The target is a STAS/SEC14 domain-containing protein from an unclassified Aureispira, possibly just one domain of it.

Target sequence: MYIVERKDYGVKITFAGFIREKEMKAWQLEMVKLLKTLPDKFGMLIDMREMKAIPAESQQILMATQKIFKPHVLRSASITAAAITNMQFKRMGDKTKVNETKIFINALEVPNWEEVGETWIVKGTAPEEEGDA

Starting antibody Fv, with heavy (HC) and light (LC) chains each numbered sequentially: VH: EVQLQESGPSLVKPSQTLSLTCSVTGDSITYEVWSWIRKFPGNKLEYMGYINALGITRYHPSLKSRISITRDTSKNQYYLQLNSVTTEDTATYYCARDFTEYWGQGTSVTVSS VL: DIVLTQSPATLSVTPGDSVSLSCRASQSVISYMHWYQQKSHESPRLLIKYTTTRDSGIPSRFSGSGSGTDFTLSINSVETEDFGMYFCQQSARSPWTFGGGTKLEIK

Structure prediction before any mutation:
Amino acid sequence: MYIVERKDYGVKITFAGFIREKEMKAWQLEMVKLLKTLPDKFGMLIDMREMKAIPAESQQILMATQKIFKPHVLRSASITAAAITNMQFKRMGDKTKVNETKIFINALEVPNWEEVGETWIVKGTAPEEEGDA
Amino acid sequence: EVQLQESGPSLVKPSQTLSLTCSVTGDSITYEVWSWIRKFPGNKLEYMGYINALGITRYHPSLKSRISITRDTSKNQYYLQLNSVTTEDTATYYCARDFTEYWGQGTSVTVSS
Amino acid sequence: DIVLTQSPATLSVTPGDSVSLSCRASQSVISYMHWYQQKSHESPRLLIKYTTTRDSGIPSRFSGSGSGTDFTLSINSVETEDFGMYFCQQSARSPWTFGGGTKLEIK
């Protein structure tokens, strides 16, 4: 399932469970409609803590949507709790070049992940990395 | 490397339509935001508008009735049309990627009888 | 529309000098201020985005500061290639607007 919320900084997206092609297309359509009413540039927070492994067809829809949104997204934060979905999103974001202005936050290591993500989105201040090199 | 090159007439008569082409090499225009900006005599810059990957266009309010930005992804080109030009539309016209982040070389257009 | 007023209109300096260029907005643009350089017969080049962030490949002698309505582009130890026009631009509110420019010229 997915939730899309308007926020003062832009958009918050929540993904949970398996999101197959039909549901991902519905999400994409909602995002396309929302883009028409959003400012020219905005921030995004993507909560993927409850998201399961992403099917191949859904990954294609996500990447297509990332490419459309990329020039409009000032900064984004992706919130993960599972290694597989973190790796999938990082790989997709590298291919679509959205990772240049995105941070990934592990919710298991960062209890205040929403505040940290919003600070990045609004101010451009990245969290200090744990476990120095 | 991404390169943007403007082309079109250097002289247009008043009341005619100014038509310019931006040719893009080194990347596909299917995605991103593609803009037109102009610089008037005297160094005044004006952001004219853009087209995005969905074909959504947004234009400067003063130009809204006269401007059209379109694209042809098969040619990797996007276009400016400005209707009913006057001498006040004399400027150097630039195409740009990602709103104003990457600029083309510019093309000088004079509107004169 | 948000009016951006750049000062001074012309700034004459010797290479090696450090300089500051001012941009004042008629309304708050928060931190959505950007700076461009345009040399003679060239297109504008993005220098600084979002008040303080240098674009890729921009020398560290360029820096930006400010917030709200008052913004500064600083050039530490001006080099001969730095002479030309400098423009500020806001992206906080449509329509996006540019300042009138500051000409940086050799003394």

Every structure and outcome here is a model's prediction, and none has been tested in the lab.

## Variant 1: HC N52K/F99Y

Problem: In the computational model, does HC N52K/F99Y tighten or loosen the complex with the target?

Solution: It loosens the modelled complex considerably. In the starting design, HC Asn52 in CDR-H2 hydrogen-bonds to target His72, while HC Phe99 in CDR-H3 rests against target Asp40, Lys41 and Pro71. The variant has no reliable pose, so its contacts are unknown. A long, charged lysine may be a poor substitute for a short amide, or tyrosine's hydroxyl may not fit, but the two effects cannot be separated. The starting design remains the template, the best design so far and the base for the next edit.

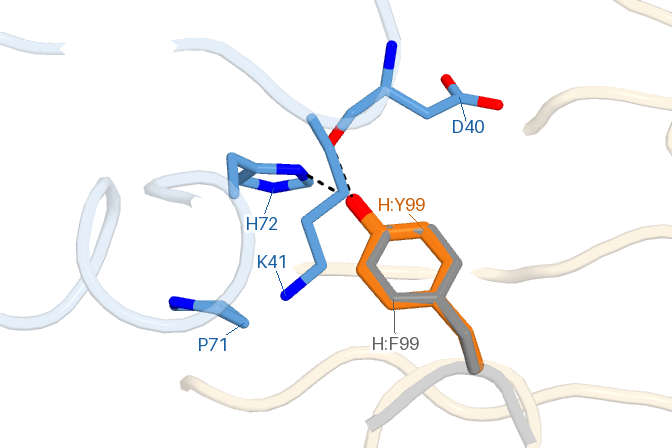
HC F99Y beside target Asp40, Lys41, Pro71 and His72, with the old side chain gray, the new one orange and target residues blue. Each close-up shows one of several predicted models, with close polar atoms joined by dashes; the text follows the consensus of the predictions, so the two can differ.

## Variant 2: HC V33L

Problem: Would HC V33L hurt how this binder sticks to the target?

Solution: Yes, it's predicted to hurt. HC Val33 in CDR-H1 sits against target Pro71 and His72, both in a helix. With leucine, the model cannot place the binder with confidence. Leucine is also hydrophobic but reaches farther, which suggests that space beside these two rings is limited. Valine stays.

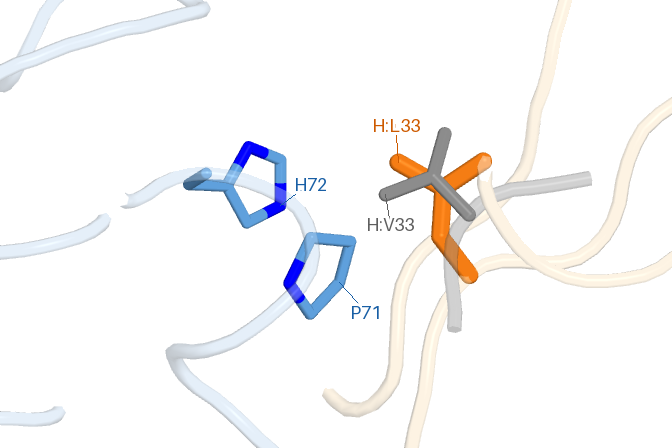
HC V33L next to target Pro71 and His72.

## Variant 3: HC Y31V

Problem: Is the HC Y31V variant predicted to improve on the template?

Solution: No, it's a step backward. HC Tyr31 in CDR-H1 lies against target Lys67, and a flat aromatic ring makes a good surface for lysine's long hydrocarbon stem. The valine variant yields no dependable pose. Its short side chain may simply be unable to cover the same patch, and the template keeps tyrosine.

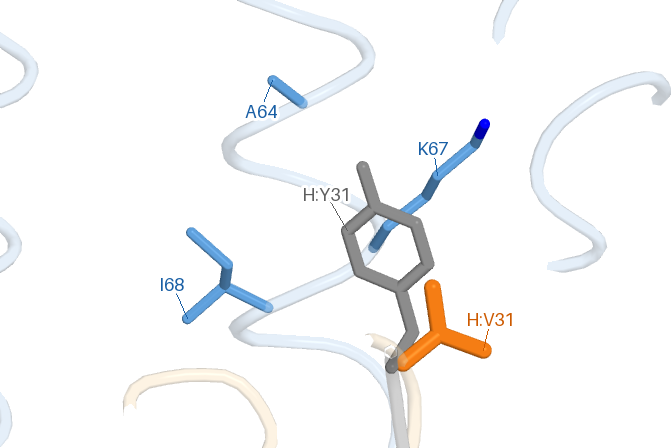
HC Y31V laid onto the earlier design's pose, near target Ala64, Lys67 and Ile68.

## Variant 4: HC V33M

Problem: Is the HC V33M variant expected to be a stronger binder?

Solution: No, it's predicted to be much weaker. Methionine replaces the valine that meets target Pro71 and His72, and the binder's placement becomes uncertain. Methionine is more flexible than leucine, yet it fares badly too, so extra length may be the shared problem. The edit is dropped.

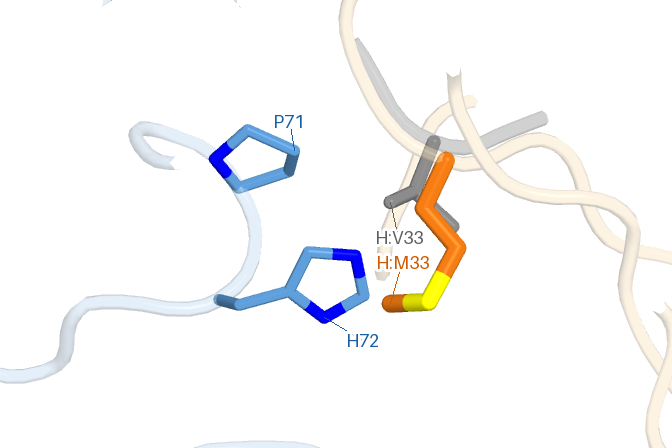
HC V33M alongside target Pro71 and His72.

## Variant 5: HC D98S

Problem: Does HC D98S make the modelled complex tighter or looser?

Solution: It tightens the modelled complex. HC Asp98 in CDR-H3 only grazes target Pro71, and serine makes no lasting contact, so the contacts don't explain the gain. One possibility is that a small, neutral side chain is easier to accommodate at the edge of the interface than a carboxylate, which prefers to stay surrounded by water. This variant becomes the template.

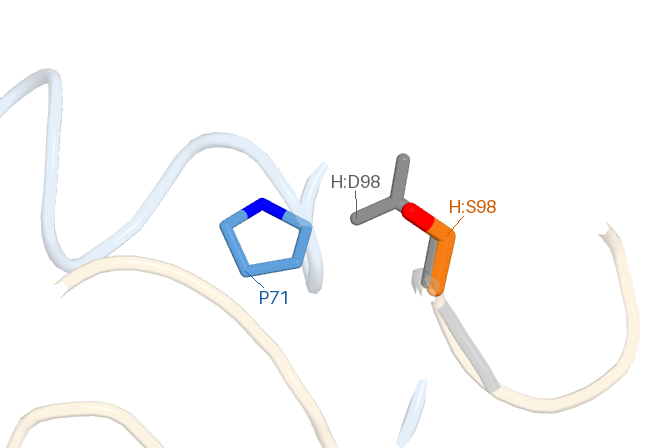
HC D98S near target Pro71.

## Variant 6: HC T30E/L54I

Problem: Would HC T30E/L54I hurt the binder's hold on the target?

Solution: No, the prediction is that it helps. HC position 30 in CDR-H1 has no stable contact with the target as either threonine or glutamate. At HC position 54 in CDR-H2, isoleucine meets the same hydrophobic pair as leucine did, target Val32 and Ile68. Its branch nearer the backbone might suit that patch, or the new charge might act indirectly, but neither edit can take the credit alone. Both enter the template.

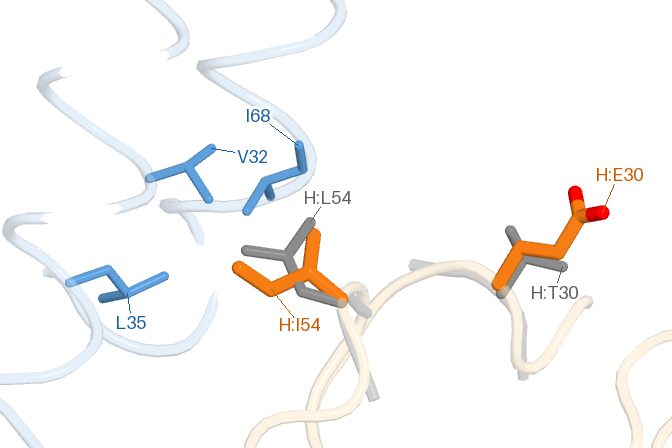
HC T30E/L54I, with target Val32, Leu35 and Ile68.

## Variant 7: HC N52Y

Problem: Does the model rate the HC N52Y variant as an improvement on the template?

Solution: No, it's a large step backward. The edit removes the asparagine that hydrogen-bonds to target His72, and no trustworthy pose emerges. Tyrosine can form hydrogen bonds too, but its hydroxyl sits at the far end of a bulky ring. Together with the earlier lysine variant, this suggests that the site needs a short polar side chain. HC Asn52 is retained.

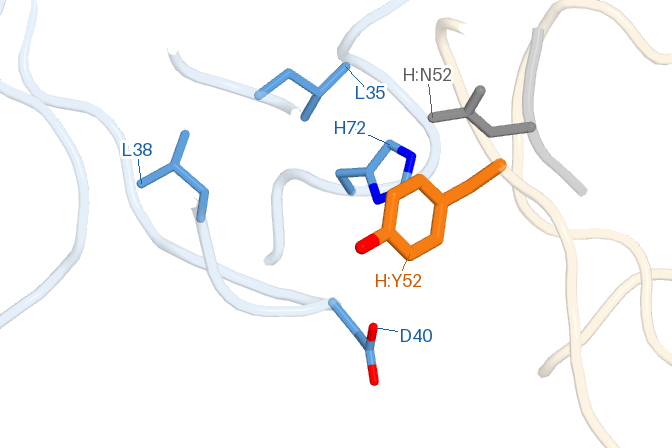
HC N52Y superimposed on the earlier design's pose, with target Leu35, Leu38, Asp40 and His72.

## Variant 8: HC I54V

Problem: Is the HC I54V variant a stronger predicted binder?

Solution: Yes, it's computed to be stronger. Valine is one carbon smaller than isoleucine and still touches target Val32 and Ile68. With the partners unchanged, the reason is not obvious, though a compact hydrophobic group may settle more easily against these two helical residues. HC Val54 is carried forward.

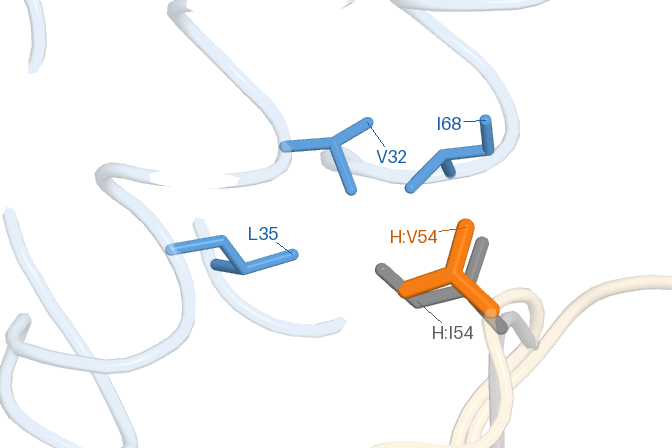
HC I54V facing target Val32, Leu35 and Ile68.

## Variant 9: HC I56L

Problem: In the model, does HC I56L tighten or loosen the complex?

Solution: Neither; the modelled complex is about as tight as before. At this CDR-H2 position, isoleucine and leucine both lean on target Leu35 and Lys36. They offer similar amounts of nonpolar surface, and the patch seems indifferent to where the branch falls. The template keeps isoleucine.

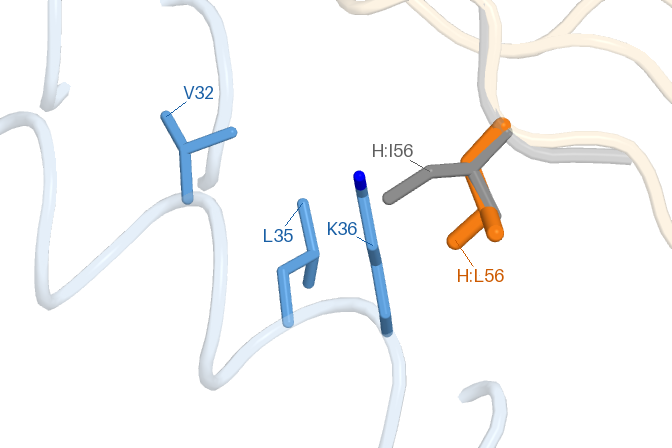
HC I56L with target Val32, Leu35 and Lys36.

## Variant 10: HC V33L

Problem: On the current template, would HC V33L hurt binding?

Solution: Yes, it's predicted to hurt badly. Valine's contacts with target Pro71 and His72 again give way to an uncertain pose. The edits adopted at HC positions 30, 54 and 98 do not appear to have made room for leucine, so the template is unchanged.

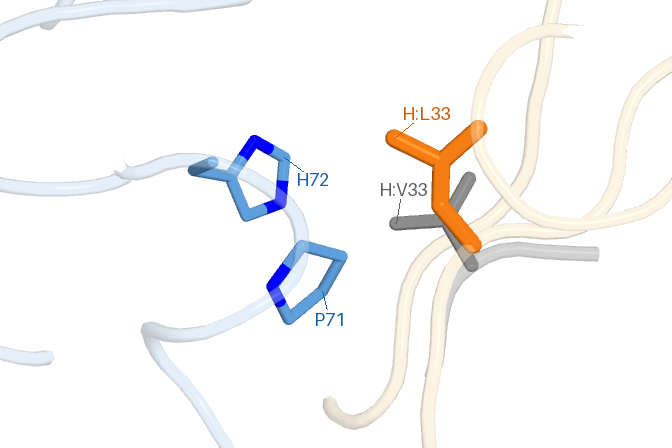
HC V33L on the updated template, beside target Pro71 and His72.

## Variant 11: HC G55E

Problem: Is the HC G55E variant expected to improve on the template?

Solution: Yes, the model shows an improvement. Neither glycine nor glutamate at this CDR-H2 position holds a contact with the target. Elsewhere, however, HC Glu32 in CDR-H1 now rests on target Pro71. Replacing a flexible glycine may subtly reposition the loops, although that link is only an inference. The template takes on HC Glu55.

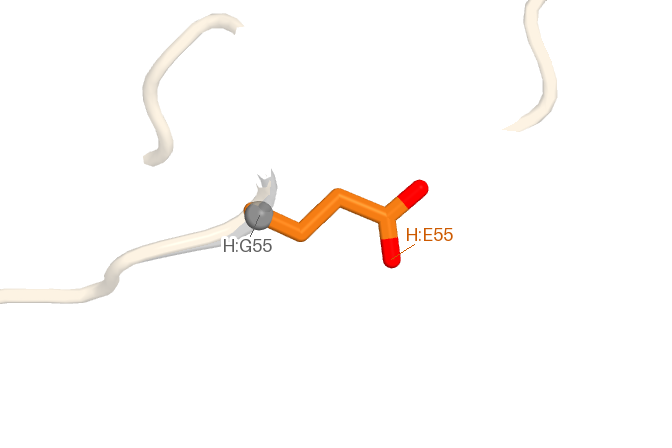
HC G55E, with no target residue close enough to be drawn.

## Variant 12: LC A92I

Problem: Is the LC A92I variant predicted to bind more strongly?

Solution: No, it's expected to bind about as well. LC position 92 in CDR-L3 makes no sustained contact as alanine or isoleucine, so the added hydrophobic surface apparently has no partner on the target. Alanine stays.

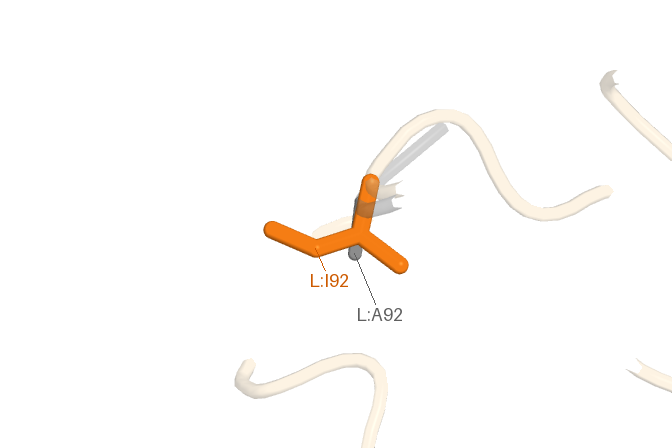
LC A92I, with no target residue near enough to show.

## Variant 13: HC V33L/LC A92I

Problem: Does HC V33L/LC A92I tighten or loosen the computed complex?

Solution: It loosens the computed complex. Where HC Val33 touches both target Pro71 and His72, leucine keeps only Pro71, and neighbouring HC Glu32 loses its own contact with that proline. LC Ile92 still does not engage the target. Since LC A92I alone makes little difference, the leucine is the likely cause. Neither edit is kept.

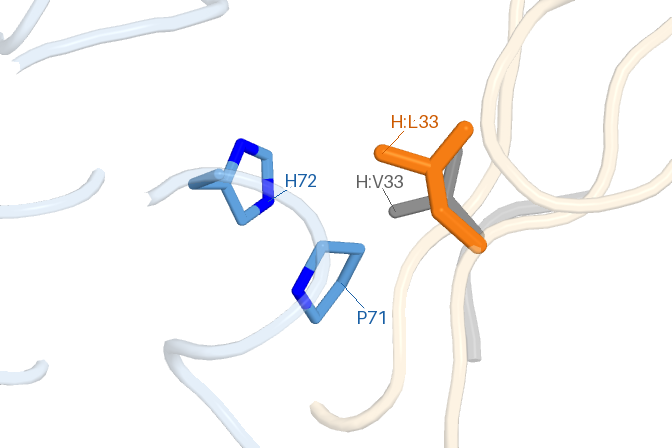
HC V33L in the double variant, near target Pro71 and His72.

## Variant 14: LC W96Y

Problem: Would LC W96Y hurt how the binder sticks to the target?

Solution: No, the model suggests no real effect. LC Trp96 in CDR-L3 lies against Asp40 in a target loop. Tyrosine preserves that contact and adds a hydrogen bond to the same residue. The bond may only offset the smaller ring, or add little because HC Tyr50 and HC Arg58 already give target Asp40 polar partners. Tryptophan remains in the template.

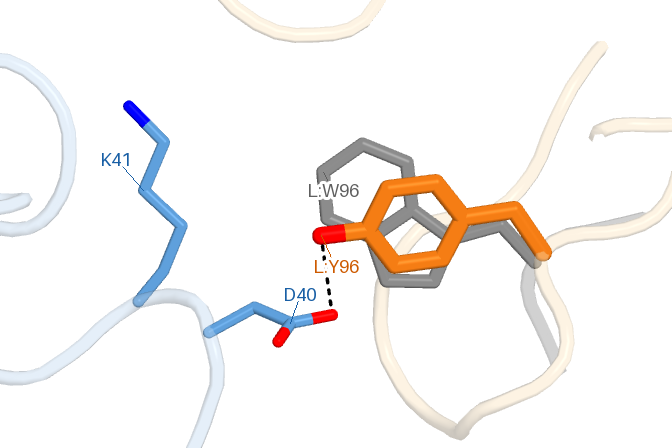
LC W96Y beside target Asp40 and Lys41.

## Variant 15: HC V33L

Problem: With HC Glu55 in place, is HC V33L alone a predicted improvement on the template?

Solution: No, it's a step backward. This time leucine retains both of valine's partners, target Pro71 and His72, and LC Tyr50 gains a hydrogen bond to target Lys41. But HC Glu32 again loses touch with target Pro71. The longer side chain may nudge CDR-H1 out of position, at a cost the new bond does not repay. Valine stays.

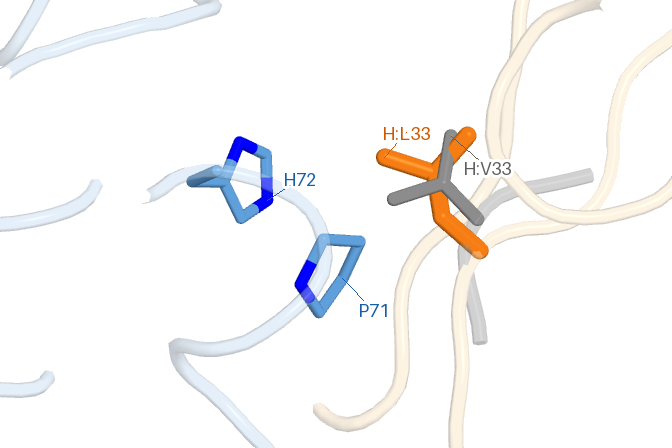
HC V33L as a single edit, against target Pro71 and His72.

## What this target wants

The best design is variant 11, which carries HC T30E/L54V/G55E/D98S and an unchanged LC. It is predicted to be far better than the start, and its interface is modelled with confidence.

Final sequence: VH: EVQLQESGPSLVKPSQTLSLTCSVTGDSIEYEVWSWIRKFPGNKLEYMGYINAVEITRYHPSLKSRISITRDTSKNQYYLQLNSVTTEDTATYYCARSFTEYWGQGTSVTVSS VL: DIVLTQSPATLSVTPGDSVSLSCRASQSVISYMHWYQQKSHESPRLLIKYTTTRDSGIPSRFSGSGSGTDFTLSINSVETEDFGMYFCQQSARSPWTFGGGTKLEIK

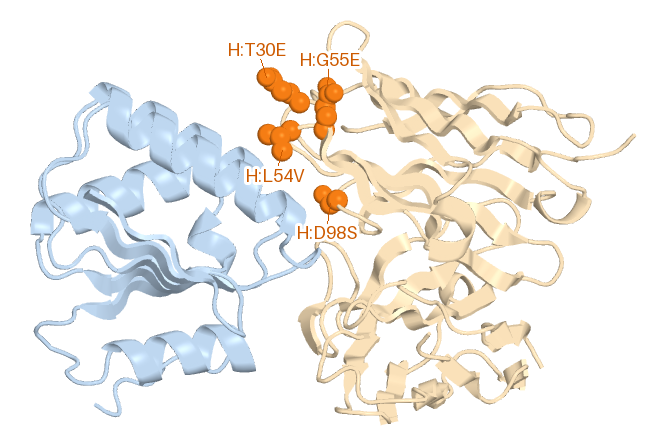
The whole final complex, with the target pale blue, the binder pale orange and side chains that differ from the start as orange spheres.

The predictions favor compact side chains around target Pro71 and His72: valine at HC 33 and hydrogen-bonding asparagine at HC 52. They also favor keeping HC Tyr31, which covers target Lys67 and Ile68 in the final design. Small hydrophobic residues, HC Ala53 and Val54, meet target Ile68, with the valine also reaching target Val32. Isoleucine or leucine serves at HC 56, against target Leu35 and Lys36.

Target Asp40 is the polar hub. HC Tyr50 hydrogen-bonds to it, and HC Arg58 forms a salt bridge with it while bonding to the backbone of target Leu35, Lys36 and Leu38. HC Phe99 and either tryptophan or tyrosine at LC 96 add aromatic contact, while LC Tyr32 and Tyr50 cover target Leu74. The arginine and the tyrosines at HC 50, LC 32 and LC 50 are never varied, so their importance rests on the structure alone.

At the margins, the predictions favor serine at HC 98 and glutamate at HC 55, though neither holds a contact with the target. They argue against longer side chains at HC 33, bulky ones at HC 52, and trading the ring at HC 31 for valine.